# Substitutions in a minibinder against a DUF7007 protein

The target was a DUF7007 domain-containing protein from Alphaproteobacteria.

Target sequence: MICHSTAGHGGFHLSPERNGKVHAGIRAADGFYEEDECWAIVAFTFPRLFTSFERRCAERTMKDGFPDALEAITGNVLQPGESWKKDERTFLAEHADRWIVVSAITCDHEKEFVEVIATRGAKRGPGTEERRFLVPSAEYEVGRFGFVIDPDRHDAYDGPSSFAGWQGRRAS

Starting binder sequence: QRPKRFVEFPYLDGVRVRIVFDPPDSRRVRVEAELHDTVYRLDVEIDLERAEITGVRPPGDSRPSRRLLRLVQAVFRRLL

Predicted starting complex, target first:
Amino acid sequence: MICHSTAGHGGFHLSPERNGKVHAGIRAADGFYEEDECWAIVAFTFPRLFTSFERRCAERTMKDGFPDALEAITGNVLQPGESWKKDERTFLAEHADRWIVVSAITCDHEKEFVEVIATRGAKRGPGTEERRFLVPSAEYEVGRFGFVIDPDRHDAYDGPSSFAGWQGRRAS
Amino acid sequence: QRPKRFVEFPYLDGVRVRIVFDPPDSRRVRVEAELHDTVYRLDVEIDLERAEITGVRPPGDSRPSRRLLRLVQAVFRRLL
Repeated sequence: MICHSTAGHGGFHLSPERNGKVHAGIRAADGFYEEDECWAIVAFTFPRLFTSFERRCAERTMKDGFPDALEAITGNVLQPGESWKKDERTFLAEHADRWIVVSAITCDHEKEFVEVIATRGAKRGPGTEERRFLVPSAEYEVGRFGFVIDPDRHDAYDGPSSFAGWQGRRAS
Repeated sequence: QRPKRFVEFPYLDGVRVRIVFDPPDSRRVRVEAELHDTVYRLDVEIDLERAEITGVRPPGDSRPSRRLLRLVQAVFRRLL
């Protein structure tokens, strides 16, 4: 089943009374639930307002985007493969000390290579150490949670960057 | 010869963004954005010098959310 973020409505803005019925762990303080992901919280809380197809899409969205809340509400534990976010957590924990690609660009300076920026465990934010690598284009694939650098096969790259703002980003 | 220039950011707020320049110096680019397993595709016009989106043309009836457009804009600012 393929679900698209194209429900016939934009986001939902719940009255304070209705918002109070949303589980506290997933409740938006301002009562607004956006159309991409958070709409599923409304469909999960008020299923009678939605079609069976919409309820199935919301269930998938809740599993993928809000696994902790869903488990707390239902008492059921989501298994491997049932939640995108839980699977991501497992992957990142297993690769916490690995360089994982967080951005990639076609390299202008080395034919048939992709220039990548990686961080340990795919961490982001100020002060995070970033390192560049060249990965052969034939080998590079996005991967579901990011491409993992193999230090025996992918050397650090200190040459000219195809990322326009690389120099400024290194300073942060 | 077919141009293949792209830029990609996995894990940007759970969204993977891929921007394809075809041809490489085009001010109109294809953007693929994936939230978990749902893919949104759109064509955008960009100001390469300012790294800013100047126009968006969504395919068909699918319009990207404001959240998604802000993430795509953030990708452009980091790359261009």

All structures and binding changes described here were computational predictions, not measurements.

## Round 1

The binder substitutions F6->L/L12->R were examined first. Predicted binding was greatly diminished.

Both positions lay in the binder's first strand. F6 had rested against target A104, V114 and Y140 and paired its backbone with target T106, whereas L12 only grazed target R124. The variant could not be placed reliably. Losing the aromatic ring was a plausible cause, but so was introducing a positive charge near target R124.

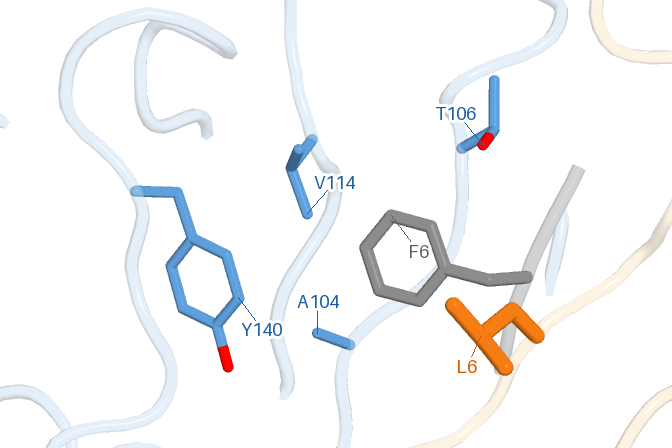
Binder F6->L beside target A104, T106, V114 and Y140, with the old side chain gray, the new one orange and target residues blue. The close-ups each come from a single predicted structure, whose polar contacts are dashed; some don't hold up in repeat predictions, and the text doesn't count them.

## Round 2

R16->E/Y40->K left the binder's predicted hold on the target far looser than the starting design's.

Binder R16, in the second strand, had leaned on target V142, while Y40, in the fourth, brushed target D36. No dependable binding arrangement emerged. The shorter, negative glutamate may have replaced arginine poorly, although neither substitution was tested alone.

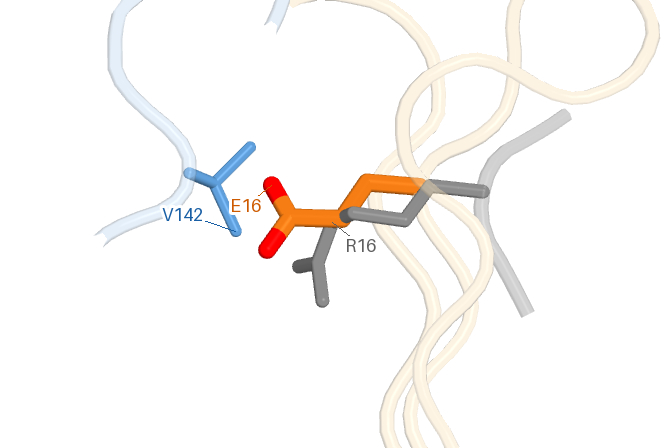
Binder R16->E beside target V142.

## Round 3

With S65->M, the binder was expected to bind far less tightly.

This loop serine had touched target E35 and hydrogen-bonded to target D36. Methionine is bulkier and lacks a hydroxyl, so it probably suited this acidic loop badly. The modelled complex became uncertain, and the starting sequence remained the working design.

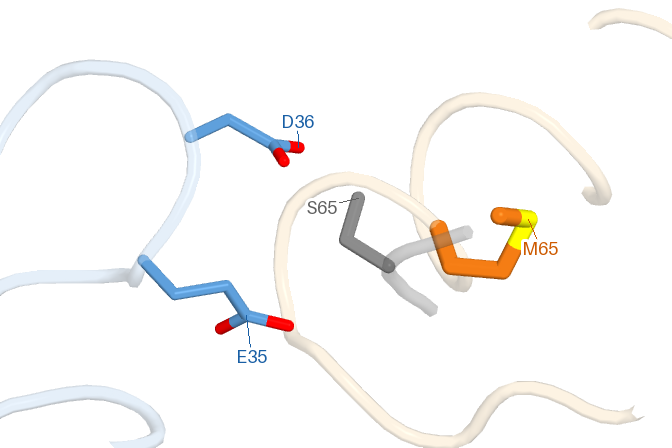
Binder S65->M, laid onto the earlier design's pose, with target E35 and D36.

## Round 4

Next, L80->F was examined. Predicted binding was essentially unaffected.

The binder's terminal residue only skimmed target A164, whether leucine or phenylalanine. Elsewhere, binder P10 gained packing with target V142 and binder Y40 with target H4, while binder R78 approached the similarly charged target R124. These effects may have offset one another. Leucine was retained.

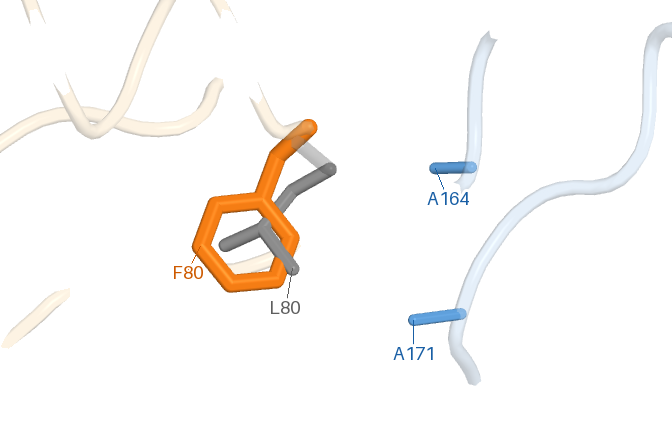
Binder L80->F beside target A164 and A171.

## Round 5

P64->L left the predicted hold tighter, and the variant became the working design.

Neither residue made a lasting contact with the target, so contacts did not explain the gain. Proline restricts the backbone, and removing it may have helped the loop carrying binder S65 to settle.

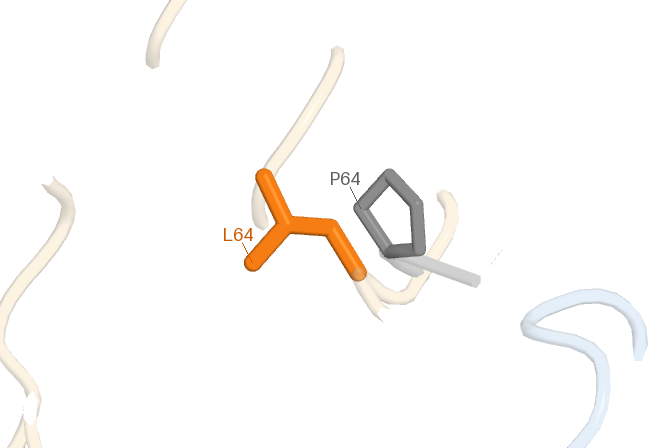
Binder P64->L, with no target residue near enough to draw.

## Round 6

With S62->P/R63->S, the binder was expected to bind less tightly than the working design.

Binder S62 had no consistent partner, and proline there scarcely reached target G8. Replacing binder R63 removed its glancing contact with target H4 and S5. That loss or a stiffer loop could have been responsible, and the pair was dropped.

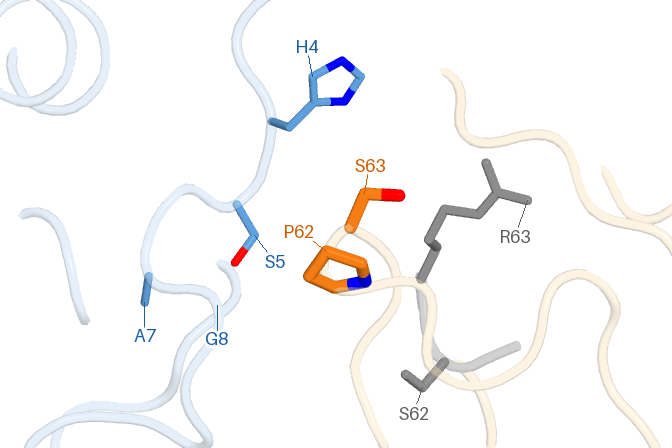
Binder S62->P/R63->S beside target H4, S5, A7 and G8.

## Round 7

This round examined F9->N. Modelled binding was sharply diminished.

Binder F9, in the first strand, had lain against target S103 and R124. Asparagine offers much less nonpolar surface, and with this strand otherwise unchanged, apparently nothing compensated. The variant had no trustworthy placement and was set aside.

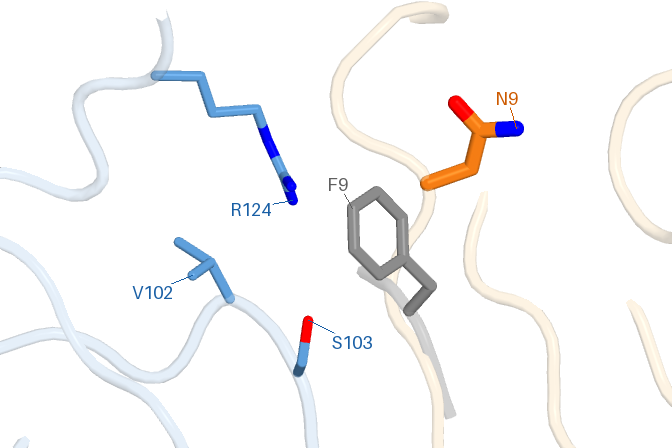
Binder F9->N, laid onto the earlier design's pose, with target V102, S103 and R124.

## Round 8

R16->H/R63->S left the computed hold looser, and neither substitution was kept.

Binder H16 still met target V142, and binder S63 formed hydrogen bonds with target E35 and D36. Binder L12 also gained packing against target R124. However, hydrogen bonds from binder K4 to target T106 and from binder D37 to target W84 disappeared. Losses away from the substituted positions may have outweighed the gains.

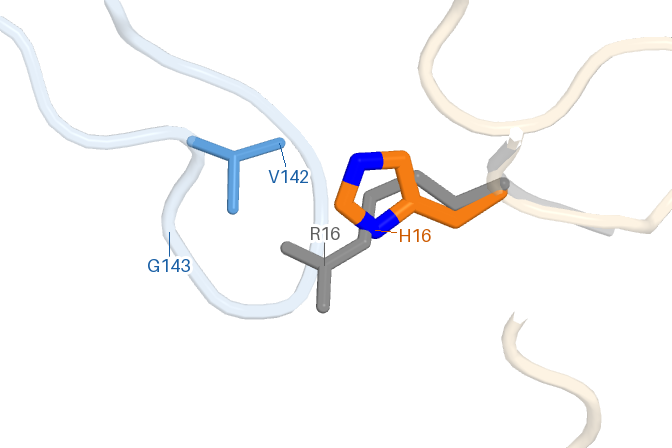
Binder R16->H beside target V142 and G143.

## Round 9

With H36->M/R63->S, the binder was expected to bind less tightly, so the working design stood.

Binder H36, in a loop, had hydrogen-bonded to target E37 and nestled against target D64 and W84. Methionine touched the same residues without that bond, while binder S63 gained a backbone hydrogen bond to target E35. R63->S had also appeared in rounds 6 and 8, making it a suspect, though an unproven one.

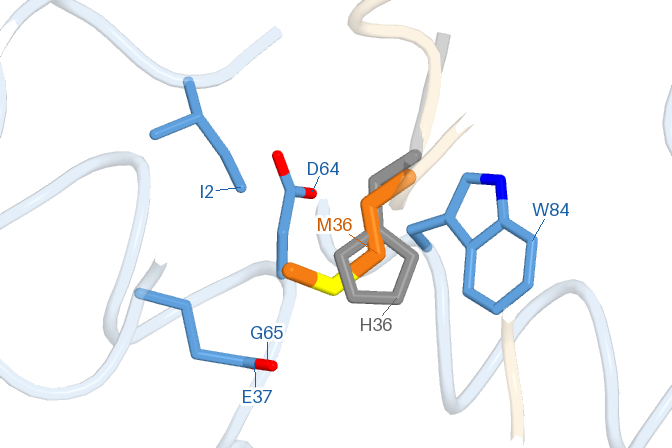
Binder H36->M beside target I2, E37, D64, G65 and W84.

## Round 10

Here H36->G/S65->K was examined. Predicted binding was severely diminished, and the pair was discarded.

Glycine removed the side chain that had engaged target E37, D64 and W84, and lysine replaced the serine bonded to target D36. Although lysine's charge might seem suited to that acidic loop, no convincing complex resulted. Either substitution could have been to blame.

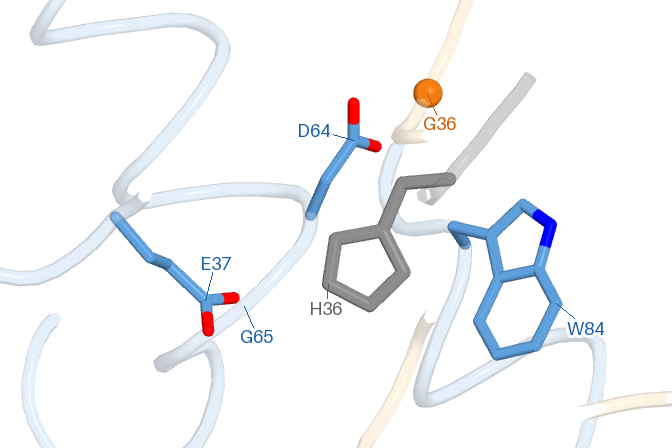
Binder H36->G, laid onto the earlier design's pose, with target E37, D64, G65 and W84.

## Round 11

F9->N/P10->N left the predicted hold tighter, and both substitutions joined P64->L in the working design.

Binder N9 traded phenylalanine's packing for a hydrogen bond to target S103. Binder N10 preserved proline's contacts with target V102 and R124 and added a backbone-to-backbone hydrogen bond with V102. Elsewhere, binder L12, D13 and L35 gained contacts with target R124, E88 and D36, respectively, while binder K4 and D37 lost their bonds to target T106 and W84.

F9->N alone had fared badly on the same background, so adding P10->N reversed the outcome. Proline lacks a backbone NH, and supplying one probably extended the pairing between binder and target strands. Whether P10->N would have helped alone was not tested.

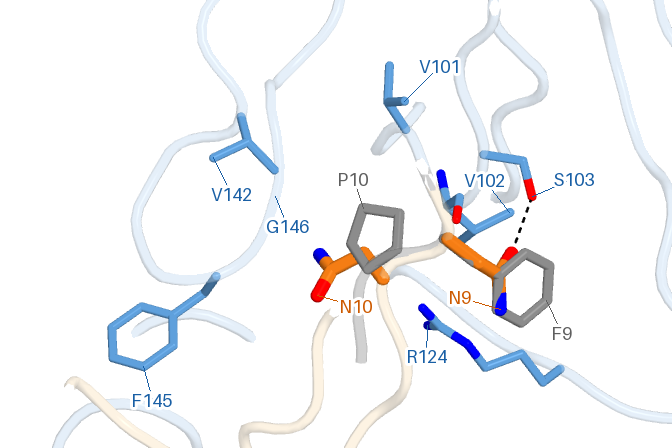
Binder F9->N/P10->N beside target V101, V102, S103, R124, V142, F145 and G146.

## Round 12

With L12->G/D61->S, the binder was expected to bind more tightly, and both substitutions were carried forward.

Glycine gave up most of leucine's contact with target R124, which gained a hydrogen bond from binder N10. Binder D37 regained its bond to target W84 and settled against target R144. Binder D13 lost both a backbone hydrogen bond and a like-charge encounter with target E88. Position 61 of the binder had no steady partner before or after. Glycine may have let the strand readjust, but the credit could not be divided.

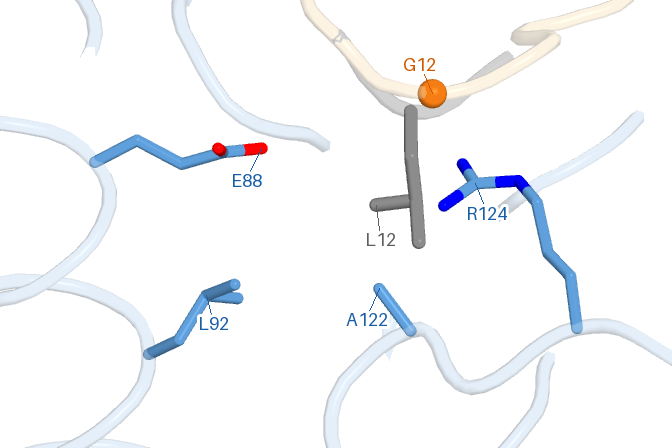
Binder L12->G beside target E88, L92, A122 and R124.

## Round 13

The pair P58->V/R77->P was examined next. Computed binding was diminished, and the working design was retained.

Neither original residue had engaged the target consistently, nor did the new valine. Binder P77 brushed target A164, and binder R78 gained packing with target F163. These contacts did not explain the decline, although proline may have disturbed the binder's helix at position 77.

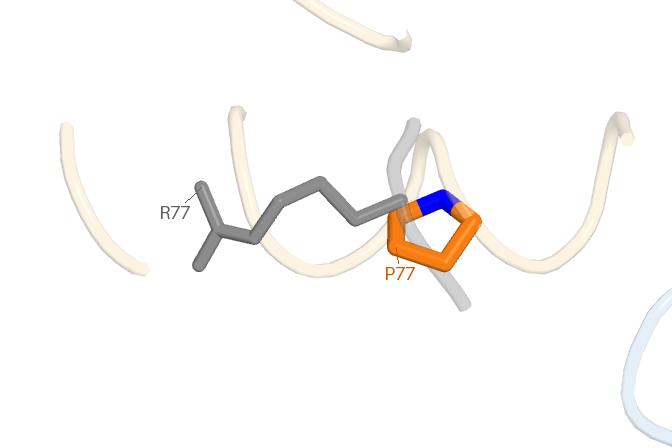
Binder R77->P, with no target residue near enough to draw.

## Round 14

H36->M/R63->S, now tried on the updated working design, left the predicted hold about as it was.

Binder M36 lost the hydrogen bond to target E37 but lay against target D64, G65, W84 and K85. Binder S63 gave up arginine's faint contact with target G8, and binder R66 lost its backbone hydrogen bond to target E35. The contrast with round 9 suggested that the pair's cost depended on the surrounding sequence. It was not adopted.

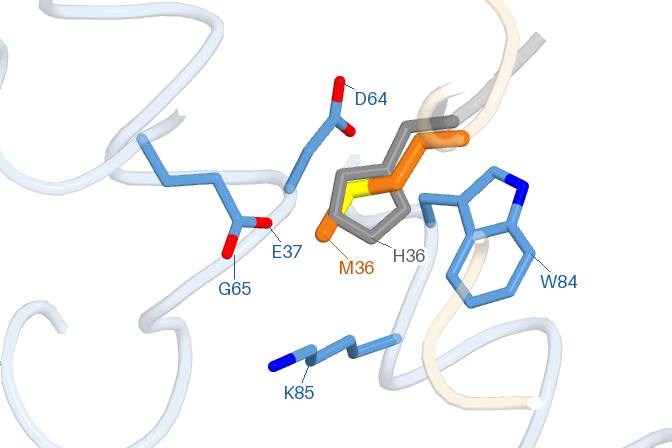
Binder H36->M beside target E37, D64, G65, W84 and K85.

## Round 15

With H36->M alone, the binder was expected to bind about as tightly as the working design.

Methionine again spread across target D64, G65, W84 and K85, and this broader packing plausibly made up for the lost bond to target E37. Comparison with round 14 implied that R63->S mattered little here. Histidine stayed.

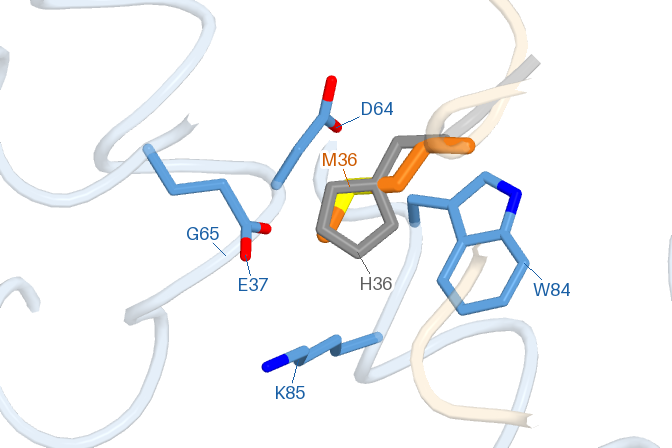
The single binder substitution H36->M beside target E37, D64, G65, W84 and K85.

## Round 16

Here G14->D/R63->E was examined. Predicted binding was greatly diminished, and the pair was rejected.

Binder G14, in a loop, had only grazed target W84. Aspartate pressed against that residue and formed a salt bridge with target K85, but also approached the negative target E88. Binder E63 found no lasting partner. The binder shifted, its F6 and E8 losing their packing against target Y140 and its N10 losing a hydrogen bond to target R124. Repulsion from either new charge may have displaced the first strand.

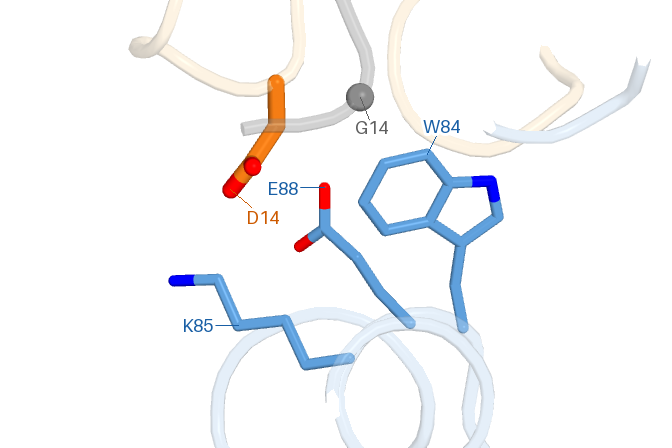
Binder G14->D beside target W84, K85 and E88.

## The final design

The best design came from round 12 and carried F9->N/P10->N/L12->G/D61->S/P64->L. It was predicted to bind far better than the start, with a confidently modelled interface.

Final binder sequence: QRPKRFVENNYGDGVRVRIVFDPPDSRRVRVEAELHDTVYRLDVEIDLERAEITGVRPPGSSRLSRRLLRLVQAVFRRLL

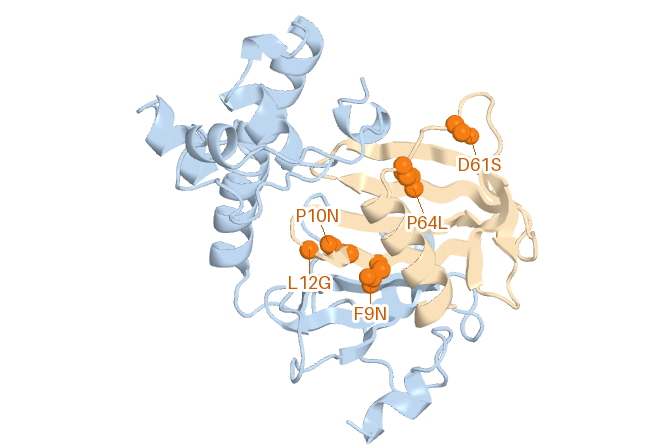
The whole final complex, with the target pale blue, the binder pale orange and side chains that differ from the start as orange spheres.

## What this target wants from a binder

The predictions favored a binder strand paired with target V102, A104 and T106 through the backbones of binder N10, E8 and F6. The best design kept an aromatic ring at position 6 and a glutamate at 8 bonded to target Y140. Asparagine at 9 was favored only alongside asparagine in place of proline at 10.

Around that strand, the preferred binder retained R16 against target V142, an acidic D37 opposite target R144, and a small, hydrogen-bonding S65 and basic R67 beside target D36. Histidine or methionine served at binder position 36, against target W84, while binder L79 engaged target F163 and A164. Leucine was favored at 64, as were G12 and S61 together.

The predictions argued against methionine at binder position 65 and, less certainly because the substitutions came in pairs, against shrinking F6, replacing R16, glycine at 36, lysine at 65, proline at 62 or 77, and acidic residues at 14 and 63.